# Nanobody swaps against a Burkholderiaceae carrier domain

Target, a carrier domain-containing protein from Burkholderiaceae: MRQEIRDIINRAIDSQETLLPAAVDRSAGDATPIFGEGAPFDSMGLVSLIVQIEEMVESETGTAITLVSEKAMSAHRSPFATISSLGEFIESLLLEDARV

Starting nanobody (VHH): EVQLVESGGGLVQPGGSLRLSCAASGRTESISRMGWFRQAPGQEREFVALIIFSVGSTDYSDSAKGRFTISRDNAKNTVYLQMNSLKPEDTGVYFCAARGFGEGTYDYWGQGTQVTVSS

The site joins helical target residues (E4, I5, I8, E58 to T61, E91, L94, L95) with loop residues R2, G62, T63 and the C-terminal tail, D97 to V100. Numbering runs sequentially along each chain, without an antibody scheme.

All structures and binding effects here are computed predictions, with none measured in a laboratory. Each mutant is built from and compared with the template, the best design so far. Swaps always refer to the nanobody.

## CDR2 and CDR3 across the site

The first mutant combines G56P in CDR2 with E103D in CDR3. The backbone of G56 hydrogen-bonds to target R2, while E103 has no steady partner. The pair is predicted to be severely damaging, and no reliable complex emerges. Proline may restrict a backbone shape that glycine allows, though the swaps are not tested separately.

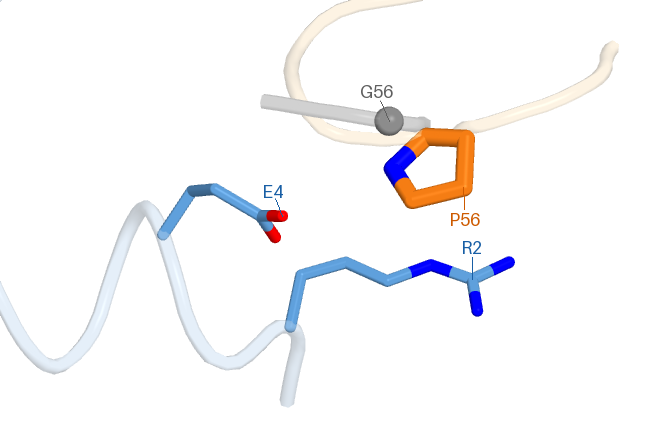
G56P near target R2 and E4, with the old side chain gray, the new one orange and target residues blue. Only one of the repeated predictions is pictured each time, with dashes for its possible hydrogen bonds; a bond that most other predictions lack is treated as absent in the text.

Next come E29S in CDR1, F53L and S54A in CDR2, and F101R in CDR3. E29 and F53 make no lasting contact, S54 touches target E60 and hydrogen-bonds to its backbone, and F101 rests on target T61 and G62. The set is predicted to be advantageous and becomes the template.

A54 now leans on target T61, and R101 hydrogen-bonds to the backbone of target E58 and S59. Framework R72 gains a salt bridge to target E4, albeit near the positive R2, while binder R33 and G56 lose hydrogen bonds. Arginine plausibly suits the exposed carbonyls at a helix end, but the credit belongs to the whole set.

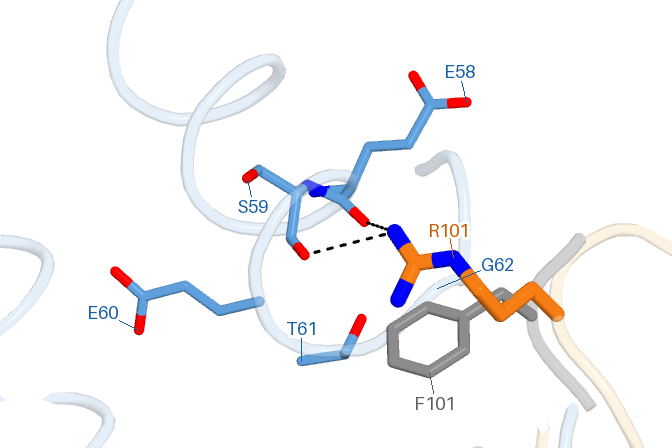
F101R beside target E58, S59, E60, T61 and G62.

S57D and Y106W replace a CDR2 serine hydrogen-bonded to target E91 and a CDR3 tyrosine hydrogen-bonded to the backbone of target A98. Together they are predicted to be damaging. W106 bonds to the tail backbone further along, but D57 sets a negative charge beside E91, and binder R33 and R99 lose their salt bridges to target D97. Either repulsion or a shifted tail could be responsible.

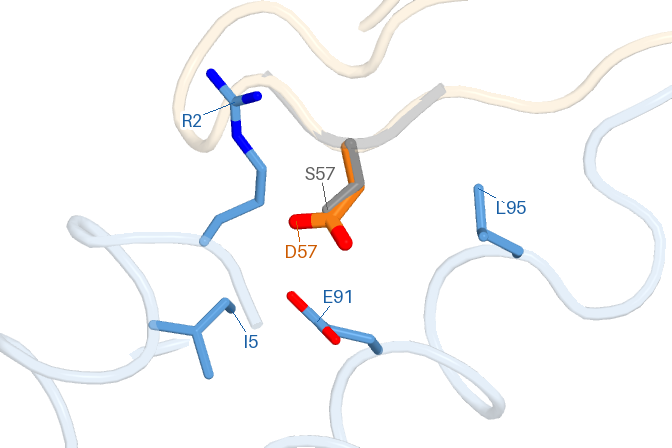
S57D among target R2, I5, E91 and L95.

E103A alone trims a CDR3 glutamate with no stable target contact. It is predicted to be tolerated, with essentially no change, and the template stays as it is. Alanine finds no partner either, so this side chain seems to matter little to the interface.

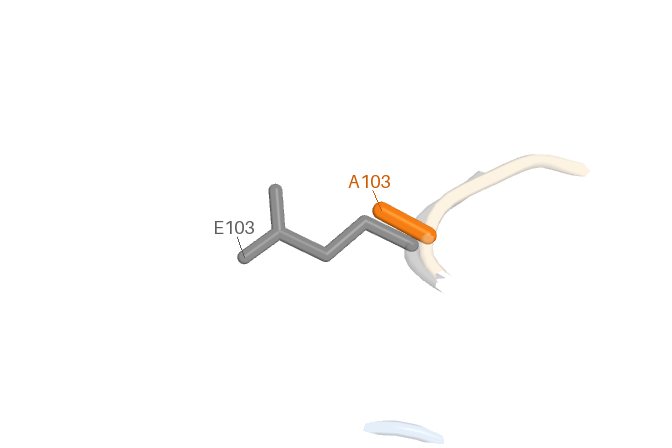
E103A, with no target residue close enough to draw.

## Around the target's tail

D59I replaces the CDR2 aspartate that forms a salt bridge with target R99. The prediction is that this single swap is severely damaging. I59 reaches target L95, but the bridge is gone, and binder F47 and L50 no longer lie against target R99. The aspartate probably holds that arginine where its neighbors can pack on it, which a hydrophobic side chain cannot do.

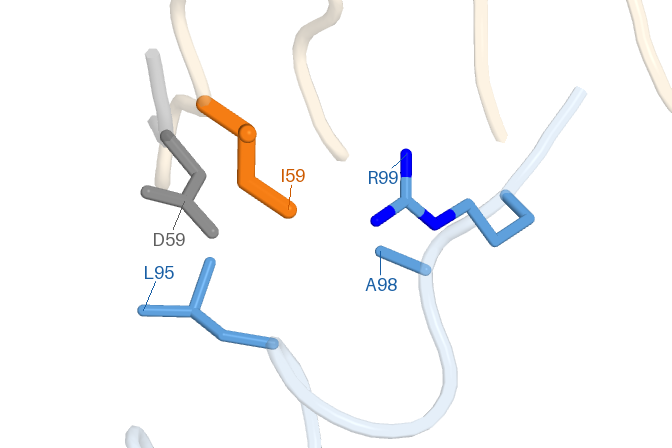
D59I beside target L95, A98 and R99.

Another mutant carries R33Q, V55N, R99Y and T105I. In the template, binder R33 and R99 both pair with target D97, and R33 also contacts target T63 and A98. V55 sits on target E4 and I5, with a backbone hydrogen bond to R2, and T105 touches target V100. The combination is predicted to be severely damaging, leaving the binding mode uncertain. Removing both positive partners of D97 could contribute, as could making position 55 polar.

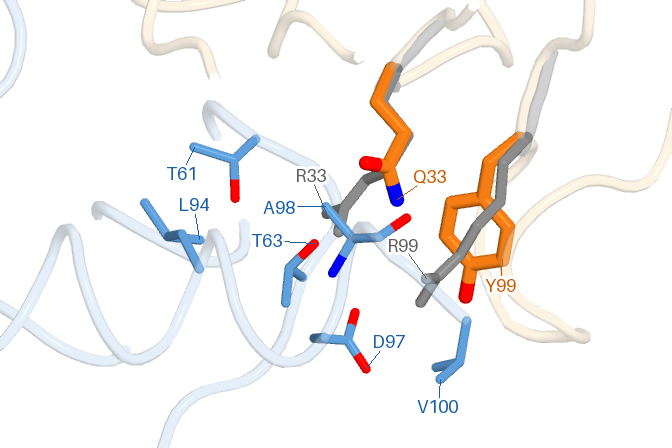
R99Y and R33Q overlaid on the template's pose, near target T61, T63, L94, D97, A98 and V100.

D59Y and T105Y put tyrosines in place of the aspartate paired with target R99 and the threonine against target V100. These swaps are predicted to be severely damaging, and the nanobody cannot be placed with confidence. Losing the aspartate's charge may be enough, as D59I suggests, so little can be concluded about T105Y.

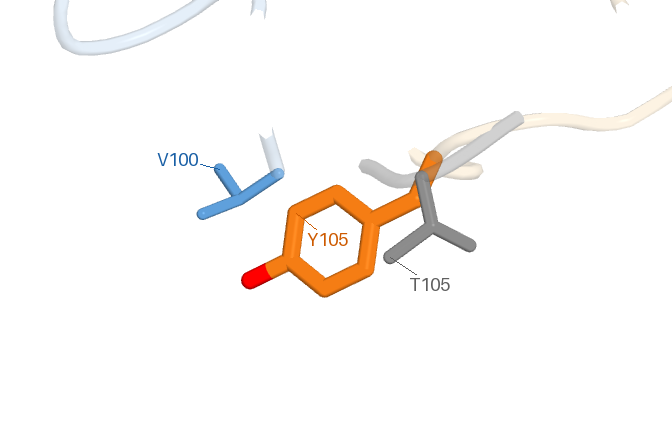
T105Y overlaid on the template's pose, next to target V100.

V55I comes with R99S, G104D and T105L. V55 contacts target R2, E4 and I5, binder R99 pairs with target D97, G104 grazes target V100, and T105 rests against it. The mutant is predicted to be damaging. I55 and L105 keep the old packing, but S99 loses touch with the target, D104 approaches the like-charged D97, and binder R33 loses its bridge there. An unfavorable charge balance around D97 is a reasonable guess.

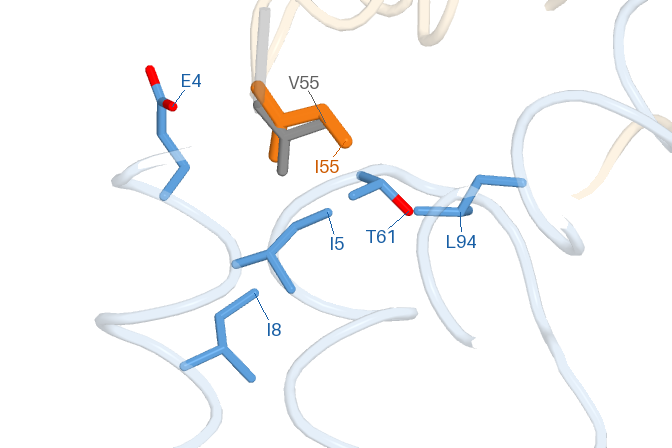
V55I among target E4, I5, I8, T61 and L94.

D107G removes a CDR3 aspartate that makes no steady contact with the target. This swap is predicted to be advantageous and is carried forward. Glycine makes no contact either, although binder R33 gains a hydrogen bond to the backbone of target L94. The effect looks indirect, perhaps through a change in loop shape or less negative charge facing an acidic site.

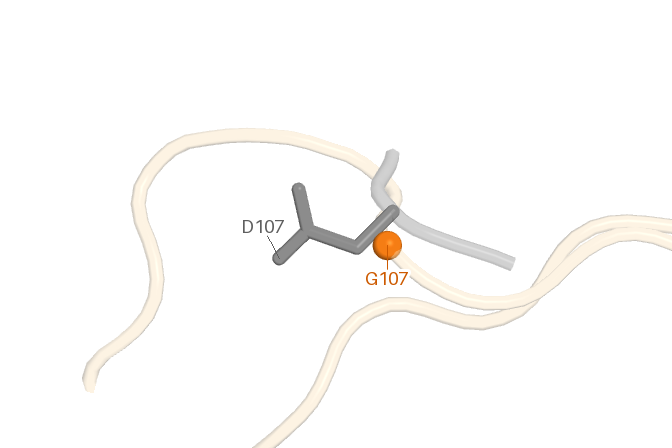
D107G, with no target residue within drawing range.

## The two ends of the target chain

G56D and Y106W alter a glycine that brushes target R2 and a tyrosine lying on target V100. The predicted effect is severely damaging. D56 hydrogen-bonds through its backbone to R2, and W106 bonds to the tail backbone. However, D56 also lies near target E4, which loses its salt bridge with binder R72, and binder V55 loses its bond to R2. Repulsion from E4 is plausible, but tryptophan may share the blame, having now appeared in two weaker mutants.

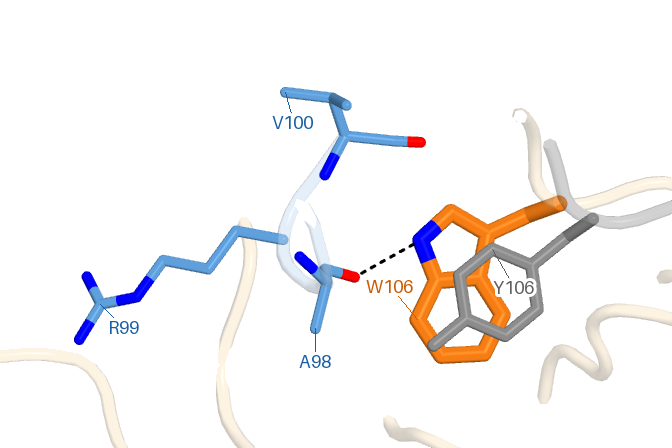
Y106W beside target A98, R99 and V100.

D59L is next combined with G104W, T105R and Y106F. D59 pairs with target R99, G104 has no regular partner in this template, and T105 and Y106 both touch target V100. The set is predicted to be severely damaging and yields no dependable pose. The missing aspartate is again a likely cause, though added bulk in CDR3 might also interfere.

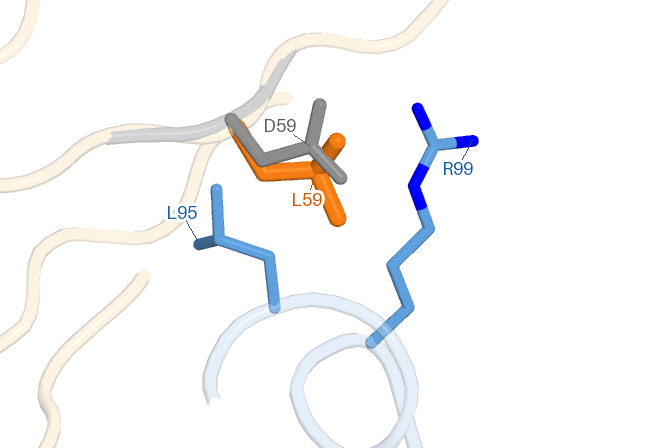
D59L overlaid on the template's pose, near target L95 and R99.

L50S, G56F, D59L and T105I form another mutant. L50 lightly touches target L95 and R99, G56 skims target R2, D59 bridges to target R99, and T105 meets target V100. This mutant is predicted to be severely damaging, with no convincing docking arrangement. It removes both the charged partner and a nonpolar neighbor of target R99, which could explain the result without settling the roles of the other swaps.

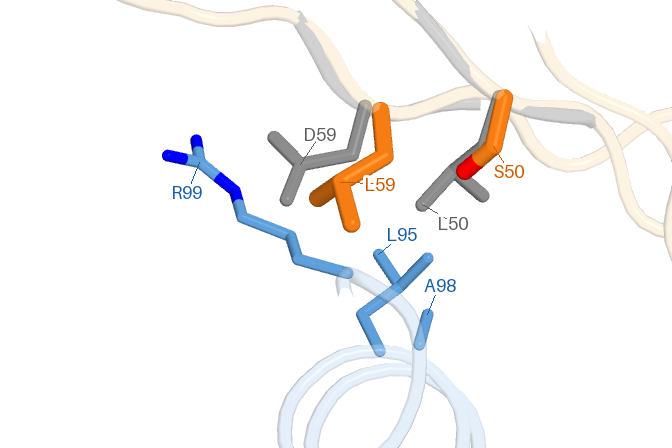
D59L and L50S overlaid on the template's pose, near target L95, A98 and R99.

## The helix end at T61 and the bed of the tail

R101W replaces the CDR3 arginine that hydrogen-bonds to the backbone of target E58 and S59 and lies over G62. On its own, it is predicted to be damaging. Tryptophan covers S59 and G62 but makes neither hydrogen bond. This edge of the target appears to prefer a flexible, positive hydrogen-bond donor to an aromatic ring, consistent with the earlier mutant containing F101R.

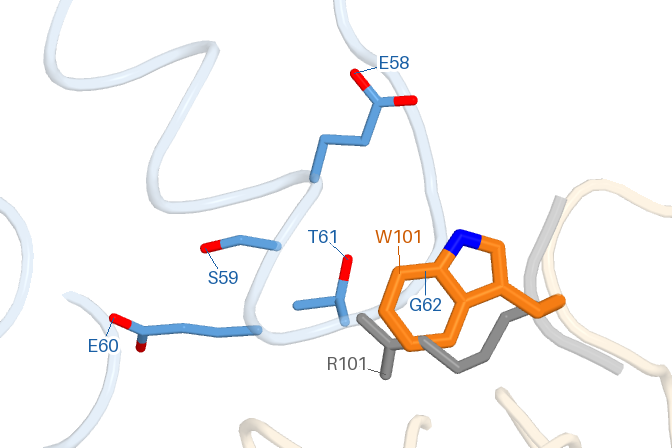
R101W beside target E58, S59, E60, T61 and G62.

G100L and E103A change two CDR3 residues that lack steady target contacts. The pair is predicted to be advantageous and joins the template. Neither new side chain settles on the target. Binder Y106 gains packing against target R99, while binder R99 loses its salt bridge to target D97 and R33 its bond to L94. These contacts do not clearly explain the gain. E103A was neutral earlier, which hints that leucine helps shape the loop, but G100L is never tested alone.

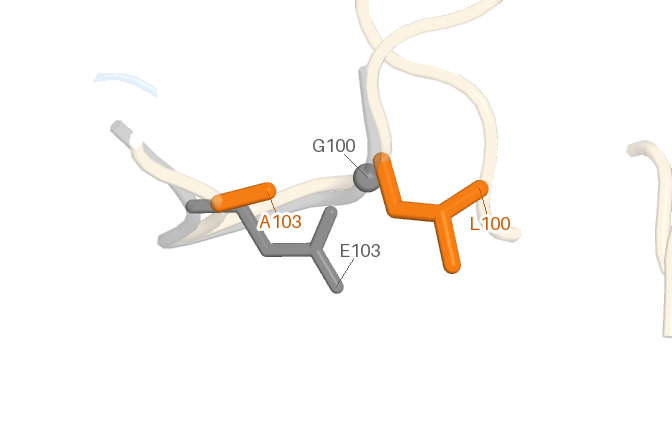
G100L and E103A, with no target residue near enough to show.

S32F enlarges a CDR1 serine that only just reaches target T61. The swap is predicted to be severely damaging. F32 packs against target T61 and T63, but binder R33 trades its hydrogen bond to T63 for one to the L94 backbone, and binder Y106 leaves target R99. The ring probably crowds its neighbors out of better arrangements.

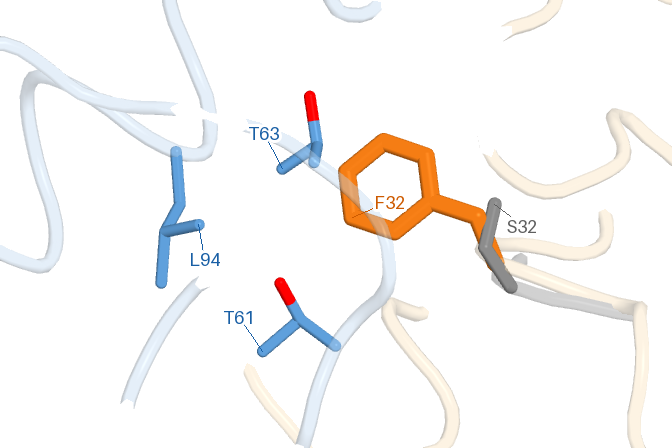
S32F beside target T61, T63 and L94.

L50E replaces the CDR2 leucine nestled against target A98 and R99. It is predicted to be severely damaging, and no trustworthy complex results. Although glutamate might seem a natural partner for the target's arginine, it would probably be partly buried near binder D59, where a nonpolar surface serves better.

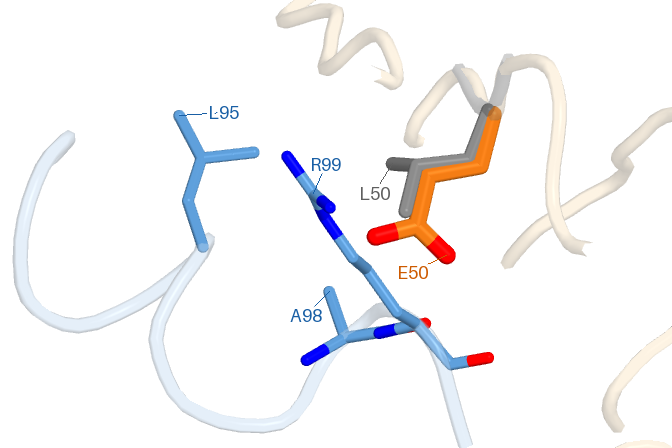
L50E overlaid on the template's pose, near target L95, A98 and R99.

## What this target wants

The best design carries E29S, F53L, S54A, G100L, F101R, E103A and D107G. It is predicted to be far better than the starting nanobody, with a confidently modelled interface.

Final sequence: EVQLVESGGGLVQPGGSLRLSCAASGRTSSISRMGWFRQAPGQEREFVALIILAVGSTDYSDSAKGRFTISRDNAKNTVYLQMNSLKPEDTGVYFCAARLRGAGTYGYWGQGTQVTVSS

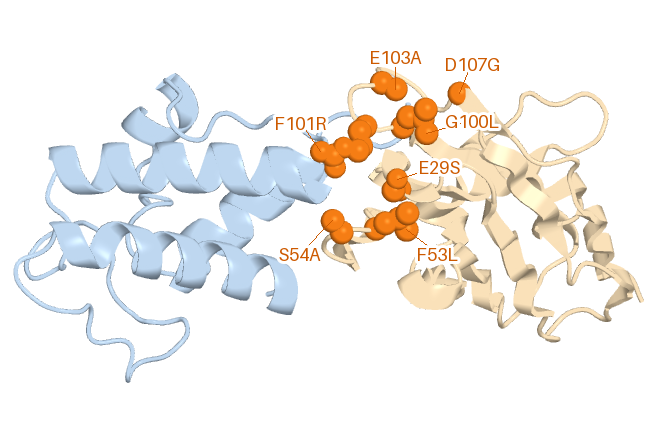
The final complex, with the target pale blue, the nanobody pale orange and side chains that differ from the start as orange spheres.

The predictions favor a cradle for target R99: aspartate at binder position 59 and nonpolar leucine at 50, supported by F47, the Y60 backbone and Y106. They also favor arginine at 101, donating to the target backbone at the helix end, and a small residue at 32. Single swaps support the choices at 32, 50, 59 and 101, and glycine over aspartate at 107.

Other binder contacts are less directly tested. Hydrophobic I52 covers target L94 and L95, V55 covers E4 and I5, and small A54 meets T61. S57 hydrogen-bonds to target E91, R33 to T63, G102 to G62 and binder R99 to the tail backbone, while R72 pairs with target E4.

The predictions argue against removing the charge at binder position 59, placing an acid at 50, or putting large rings at 32 or 101. More tentatively, they disfavor acids at 56, 57 and 104, which face target E4, E91 and D97, and tryptophan at 106. Extra packing is a poor trade when it displaces the polar contacts that position the nanobody.